Nanobody substitutions against a bacterial oxidoreductase

The target is an oxidoreductase from a Rhodospirillaceae bacterium: MTLIKDGAVADDAWTYLGDNDGPLGDRPVIIDFARWRSNDTDLAAHNGPLGIRMRSDQPPALIEPDLGRFDLVALEFPAIADGRSYSHARILRDRYGFRKDLRAVGDVIEDQMFFMARSGINEFELAEDRDTARAIAALSDFSVAYQAASDDLTPAYKLRHGSAID

The starting nanobody, numbered sequentially like the target, is: QVQLVESGGGLVQAGGSLRLSCTASGYNGSFDTEAWYRQAPGKERELVAAIFKNGEPYYADSVKGRFTISRDNTKNTVSLQMDSLKPEDTAVYYCNAFQEDIEDEDAYMFWGQGTQVTVSS

Predicted complex (target, then binder):
Amino acid sequence: MTLIKDGAVADDAWTYLGDNDGPLGDRPVIIDFARWRSNDTDLAAHNGPLGIRMRSDQPPALIEPDLGRFDLVALEFPAIADGRSYSHARILRDRYGFRKDLRAVGDVIEDQMFFMARSGINEFELAEDRDTARAIAALSDFSVAYQAASDDLTPAYKLRHGSAID
Amino acid sequence: QVQLVESGGGLVQAGGSLRLSCTASGYNGSFDTEAWYRQAPGKERELVAAIFKNGEPYYADSVKGRFTISRDNTKNTVSLQMDSLKPEDTAVYYCNAFQEDIEDEDAYMFWGQGTQVTVSS
């Protein structure tokens, strides 16, 4: 997997853990929602950065009370035709005010990344056989703030830093 | 069901003009974003222009100043006026639309079948 963060290839500091994987240590870990719900002892003792992976059938309301704990929300796009996580990203950004990292995972293709970014997603996991240069180009066209246009959707990763670049 | 149908493609000499149109049917409101993409033989598909719900346009650097995107909501059409055409503009042009449905927590992306534009030198 190649990680694109804020329009550039990045090293992935996060580790995905299964429901029974341990110990967590103090490292940045991403867990599935099922593990969050189980609230096991290892999870309760974790003091490091915590991410949560949400399937497209797990609406963001399920984690809204706990959003202060998460430093990253990973949103699954399980198939090209499944558009639910676009709206989940927008709800997290606009309704719940989540300002940390939103990551697209699963069936992430270059042609749709422009719209994922417009929905508030700032991190993208690409399969190794995808065209990374094409993916970055698509995001650069959008993330240049497109002539400071006053559209209703400033990309959330620009807002996450607390400044208007244009 | 939603269908996007492109028209207006064809053959034109360099320096000429074409106007592409994209008409939506089965459509129950305005789209959040409408766009034109193009794909030349042997090249990657690329975004050419977009128009957002608030009417603001976006243009790729390669077409700025030569292409104009516009929307007519009364006819459910999006048009791409292409002026000062160059041989490197030769491609299949695709209409695209994107719509979120926040209340149903879903989103939809639609593509047309494409229309060929050929610019002879």
């Amino acid at each position: 997997m190649t990680l694109i963060k804020d329009g550039a290839v990045a090293d992935d500091a996060w580790t995905y853990l299964g429901d029974n994987d341990g110990p967590l240590g103090d490292r940045p870990v991403i867990i599935d929602f099922a593990r969050w719900r189980s609230n096991d002892t290892d999870l309760a003792a974790h003091n490091g950065p915590l991410g949560i992976r949400m399937r497209s059938d797990q609406p963001p309301a399920l984690i809204e009370p706990d959003l202060g704990r998460f430093d990253l929300v990973a949103l699954e796009f399980p198939a090209i035709a499944d558009g639910r996580s676009y709206s989940h990203a927008r709800i997290l950004r606009d309704r719940y005010g989540f300002r940390k990292d939103l990551r697209a995972v699963g069936d992430v293709i270059e042609d749709q990344m422009f719209f994922m970014a417009r929905s508030g997603i700032n991190e993208f996991e690409l399969a190794e056989d995808r065209d990374t240069a094409r993916a970055i180009a698509a995001l650069s066209d959008f993330s240049v703030a497109y002539q400071a246009a006053s559209d209703d959707l400033t990309p959330a990763y620009k807002l996450r830093h607390g400044s208007a670049i244009d | 069901q939603v269908q996007l149908v492109e028209s207006g493609g064809g053959l034109v000499q360099a320096g000429g003009s074409l106007r592409l149109s994209c008409t939506a049917s089965g459509y129950n409101g305005s789209f959040d974003t409408e766009a034109w993409y193009r794909q030349a033989p042997g090249k990657e598909r690329e975004l050419v222009a977009a128009i957002f719900k608030n009417g603001e346009p976006y243009y790729a650097d390669s077409v700025k100043g030569r292409f104009t995107i516009s929307r007519d909501n009364t006819k459910n059409t999006v048009s791409l006026q292409m002026d000062s055409l160059k041989p490197e503009d030769t491609a299949v042009y695709y209409c695209n639309a994107f719509q979120e449905d926040i209340e149903d927590e879903d989103a939809y992306m639609f593509w047309g079948q494409g229309t060929q534009v050929t610019v002879s030198s």

All structures, and all verdicts on whether binding rises, falls or holds, are computed rather than measured.

Q: In the binder's CDR2, P57 has no steady partner, while Y58 rests against target D141. Could P57I with Y58H cost the binder some of its grip?

A: Yes, the predicted grip loosens, and the starting design remains the running best. H58 still meets D141 and I57 finds no steady partner, so these contacts do not explain the loss.

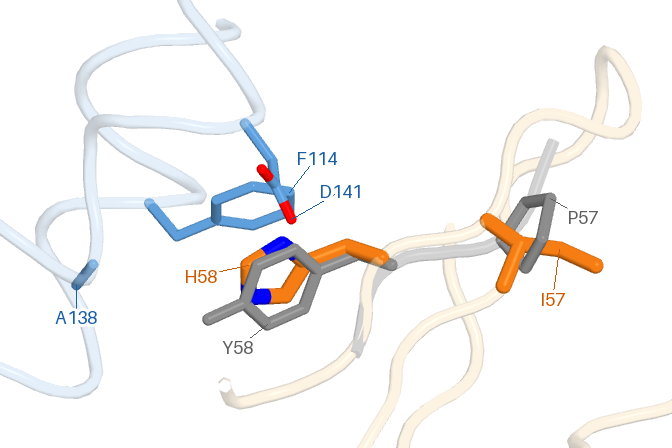
P57I and Y58H near target F114, A138 and D141, with the old binder overlaid on the new pose (old side chains gray, new orange, target blue). Here and below, any dashes link polar atoms that lie close in one sampled model; the text counts only contacts that most of the models share.

Q: In CDR3, F98 touches target Y86 and F115, and I102 touches target S87, R90 and I91. Is binding preserved, improved or reduced following F98H and I102L?

A: Reduced, by prediction, so both are dropped. The binder adopts a different pose, where H98 keeps both partners but L102 reaches only R90. Polar histidine may suit the aromatic patch less well, or leucine's branching may fit the helix poorly.

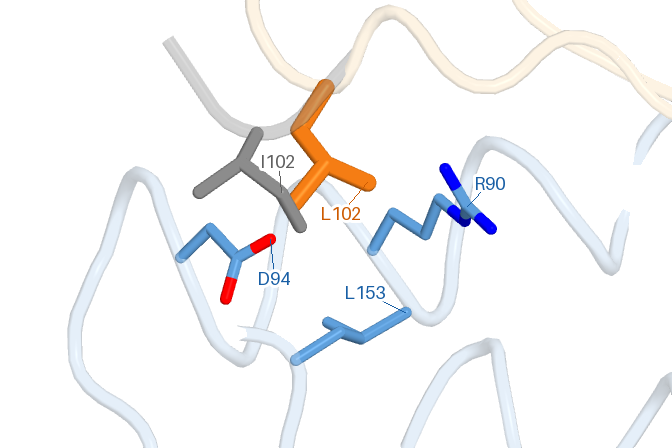
I102L near target R90, D94 and L153, with the old binder overlaid.

Q: Binder E105 hydrogen-bonds to target H88 and shares target I91 with I102. Is binding diminished in the variant carrying I102L and E105D?

A: Yes, predicted binding is greatly diminished, and neither is kept. No reliable pose emerges, leaving no contacts to explain why.

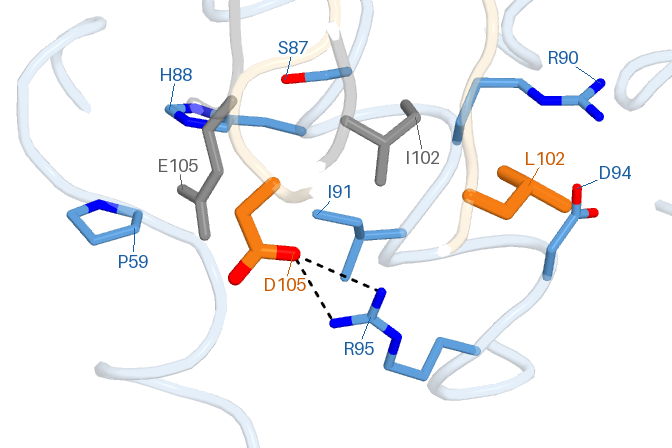
I102L and E105D with target S87, H88, R90 and I91.

Q: CDR3's A107 lies against target G83 and Y86, with a backbone-to-backbone hydrogen bond to G83. Does A107L improve or worsen binding?

A: It sharply worsens predicted binding, so alanine stays. The binder cannot be placed with confidence. With the backbones so close, there is probably no room for leucine.

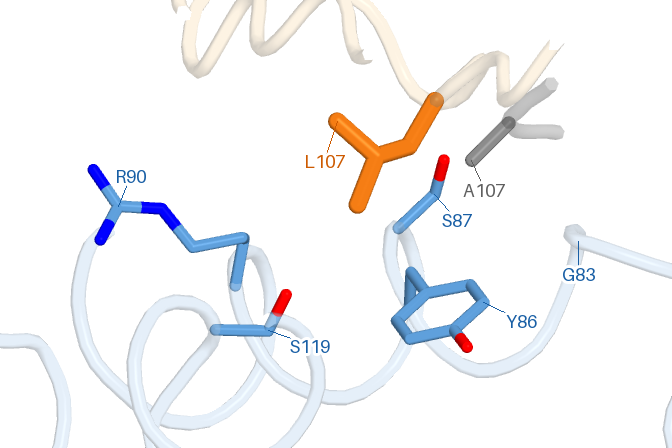
A107L with target G83, Y86 and S87.

Q: CDR1's T33 touches target F115, and CDR2's F52 touches target F114 and R118. CDR3's D106 hydrogen-bonds to target G83, R84 and S87, close to the target's acidic D82. Is the T33I, F52D, D106N variant better, worse or the same as the running best?

A: Better, as modelled, and all three carry forward. In a shifted pose, I33 spans F114, F115 and R118, D52 forms a salt bridge with R118, and N106 retains bonds to R84 and S87. Broader hydrophobic contact, charge pairing and relief of repulsion from D82 could each contribute.

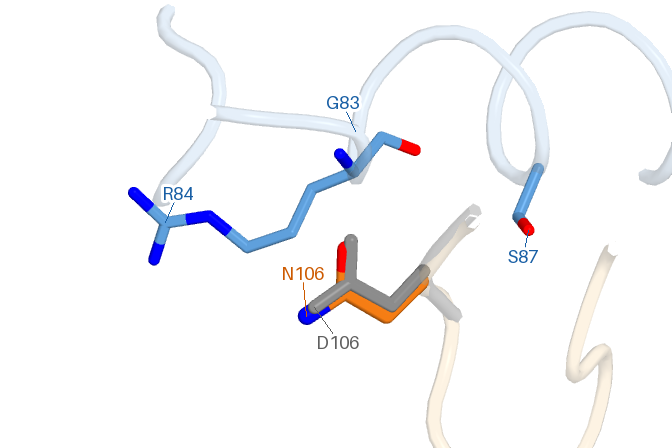
D106N with target G83, R84 and S87.

Q: Binder E105 now leans on target I91, while A107 still sits against target G83 and Y86. Could E105Q with A107F weaken the binder's hold?

A: Yes, the predicted hold is far weaker, and both are discarded. There is no trustworthy pose to inspect, but crowding at 107 would agree with the A107L result.

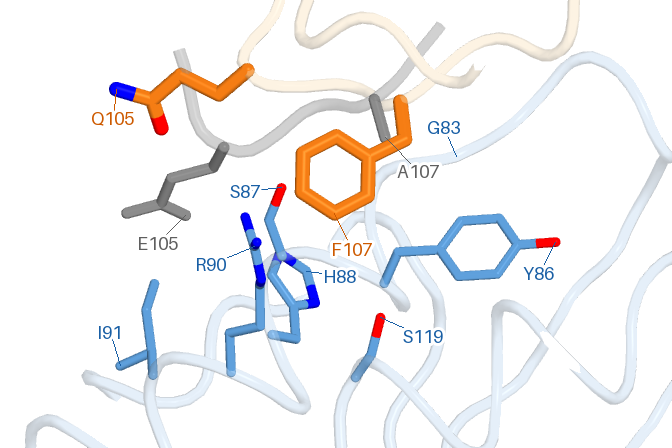
E105Q and A107F with target G83, Y86, H88 and I91.

Q: In CDR2, D52 pairs with target R118, and N54 only grazes target D152. Is binding preserved, improved or reduced following D52A and N54D?

A: Improved in the prediction, making this the running best. D54 takes over the salt bridge while A52 rests against R118. As the pose shifts, framework L47 gains a backbone hydrogen bond to target D111, and framework R45 loses its salt bridge there. Position 54 may offer the acid a better approach to the arginine.

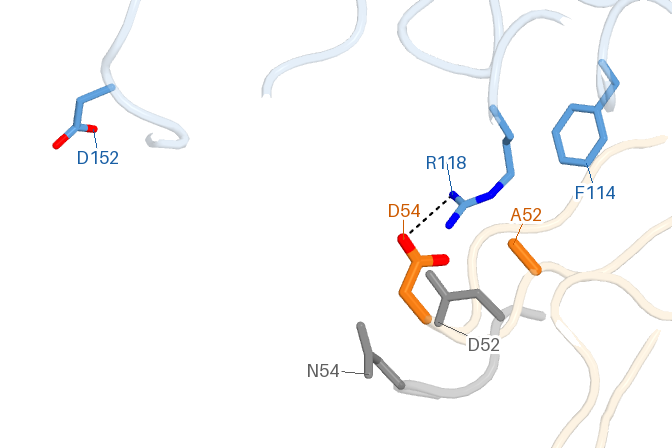
D52A and N54D with target F114, R118 and D152.

Q: Binder A52 touches target R118, I102 spans target S87, R90 and I91, and E105 also meets I91. Is binding diminished with A52D, I102L and E105D?

A: Yes, computed binding falls steeply, and none is kept. D52 regains its salt bridge, L102 touches S87 and R90, and D105 moves to target H88. Both CDR3 residues lose I91, suggesting that this hydrophobic contact matters, though neighbouring acids at binder 52 and 54 might also repel.

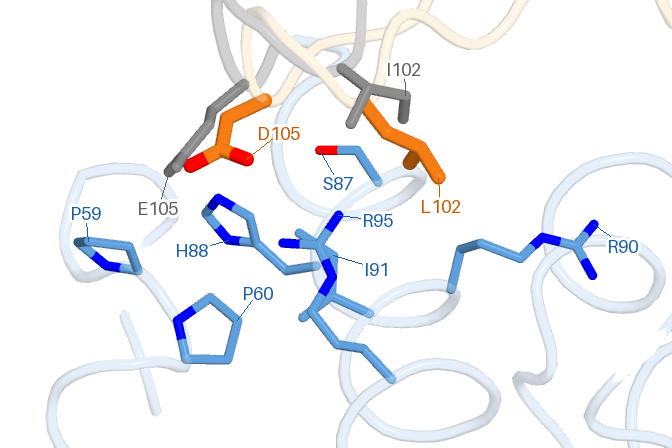
I102L and E105D with target S87, H88, R90 and I91.

Q: Binder Y58 now lies against target F114 and A138. Does Y58Q improve or worsen binding?

A: It worsens predicted binding, so tyrosine stays. Q58 moves to target F142 and S143, hydrogen-bonding to the S143 backbone. That bond apparently cannot make up for losing an aromatic ring against F114.

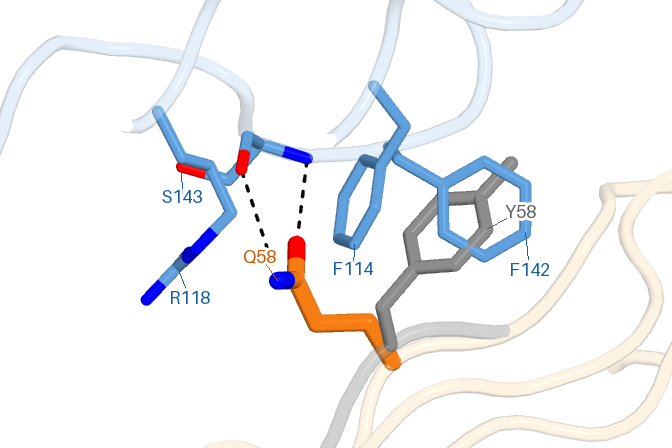
Y58Q near target F114, F142 and S143, with the old binder overlaid.

Q: Binder I33 covers target F114, F115 and R118, E56 touches target F142, and Y58 meets target F114 and A138. Is the I33S, E56R, Y58V variant better, worse or the same as the running best?

A: Far worse, as modelled, and it is set aside. S33 only brushes F115, R56 has no steady partner, and V58 touches F114 and F142. Smaller side chains at 33 and 58 probably cover the hydrophobic patch less fully.

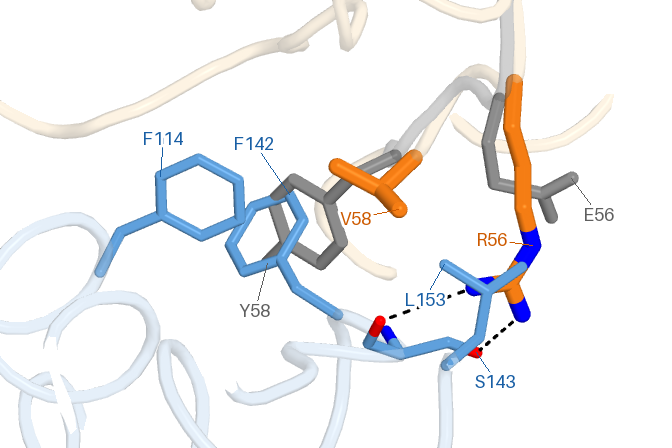
E56R and Y58V near target F114, F142 and S143, with the old binder overlaid.

Q: CDR3's E100 touches target Y86, forms a salt bridge with target R90 and hydrogen-bonds to target S119. Could E100I cost the binder some of its grip?

A: No, the predicted grip tightens, and E100I joins the running best. I100 nestles among target Y86, S87, R90 and S119, while CDR1's D32 now pairs with R90. The site seems to favor nonpolar bulk, perhaps because another acid can satisfy the arginine.

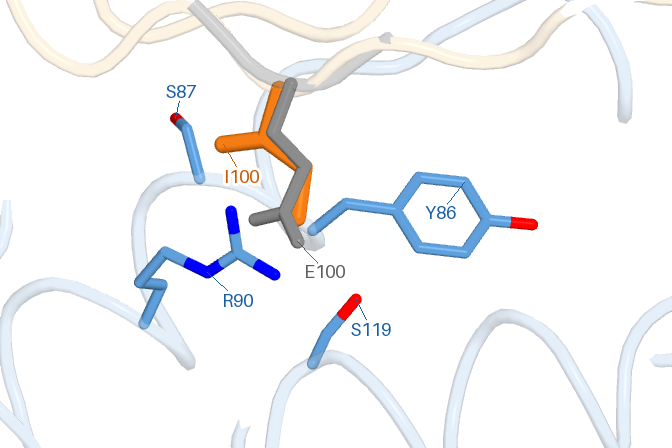
E100I with target Y86, S87, R90 and S119.

Q: Binder Y58 touches target F114 and A138, N106 bonds to target R84 and S87, and A107 adjoins target G83 and Y86. Is binding preserved, improved or reduced following Y58L, N106E and A107T?

A: Greatly reduced, by prediction, so all are dropped. L58 keeps only F114, E106 scarcely reaches S87, and T107 bonds to the G83 and S87 backbones but leaves Y86. The missing ring, an acid returning near target D82 and extra bulk at 107 are all plausible causes.

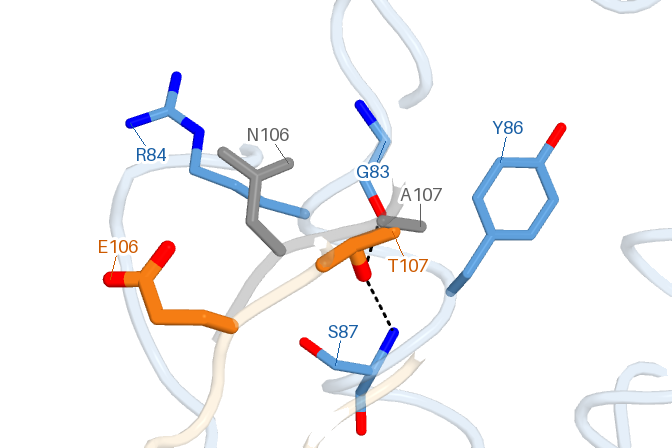
N106E and A107T with target G83, R84, Y86 and S87.

Q: Binder Y58 rests on target F114 and A138, I100 sits among target Y86, S87, R90 and S119, and E105 contacts target S87 and I91. Is binding diminished with Y58H, I100T and E105L?

A: Yes, modelled binding is much diminished, and the running best stands. H58 moves to target F142, T100 only hydrogen-bonds to R90, and L105 moves to target H88. Lost packing at several sites probably adds up.

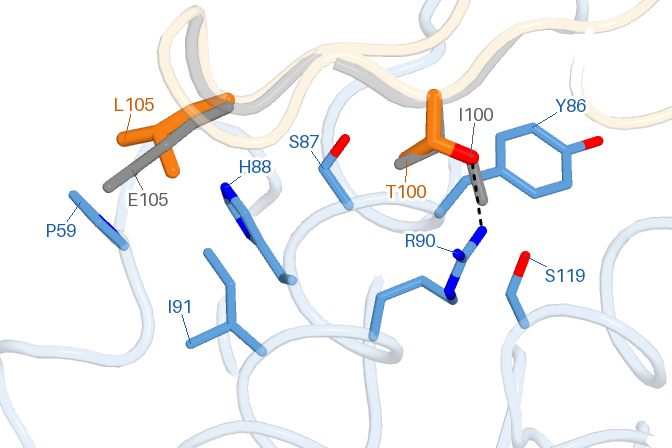
I100T and E105L with target Y86, H88, R90 and I91.

Q: Binder I33 contacts target F114, F115 and R118, while F98 bridges target Y86 and F115. Does I33M with F98L improve or worsen binding?

A: It worsens predicted binding severely, and neither is kept. M33 retains F115 and R118 but loses F114, and L98 holds only Y86. Both remain hydrophobic, so shape and perhaps aromatic character seem to matter here.

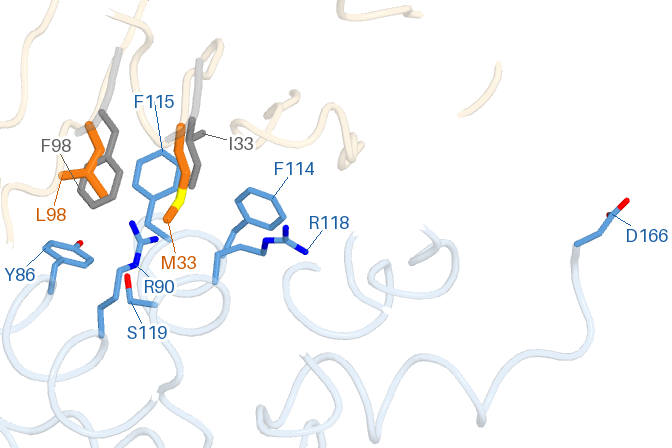
I33M and F98L with target Y86, F114, F115 and R118.

Q: In CDR3, N96 grazes target F115, and N106 hydrogen-bonds to target R84 and S87. Is the N96D, N106Q variant better, worse or the same as the running best?

A: About the same in predicted binding, so it is not adopted. D96 remains peripheral, and Q106 loses R84 but keeps its backbone bond to S87. The R84 contact may be dispensable, unless the substitutions offset each other.

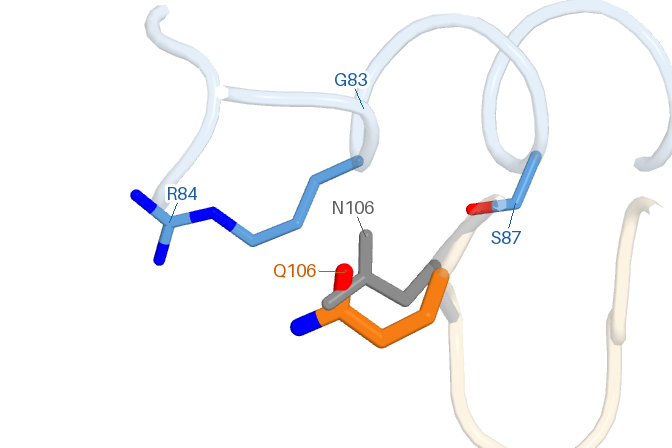
N106Q with target G83, R84 and S87.

The best design overall carries T33I, F52A, N54D, E100I and D106N. Its interface is confidently modelled, and it is predicted to bind far better than the start: QVQLVESGGGLVQAGGSLRLSCTASGYNGSFDIEAWYRQAPGKERELVAAIAKDGEPYYADSVKGRFTISRDNTKNTVSLQMDSLKPEDTAVYYCNAFQIDIEDENAYMFWGQGTQVTVSS

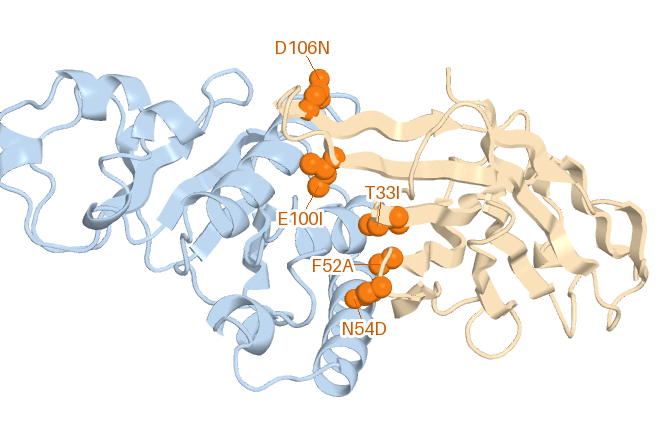
The final complex, with the target pale blue, the binder pale orange and substituted side chains as orange spheres.

The predictions favor closely fitted nonpolar side chains against the target's helices. Binder I33 and aromatic Y58 and F98 cover the patch around target F114 and F115, while I100 and I102 follow the helix bearing target Y86, R90 and I91. Acids at binder 32 and 54 pair with target R90 and R118, with a small residue at 52. Binder E105 reaches target I91, a neutral amide suits 106, and alanine at 107 allows a close approach to target G83.

They disfavor enlarging binder A107 or replacing Y58. On the evidence of combined substitutions only, they also argue against replacing I33 or F98, putting leucine at 102 or shortening E105.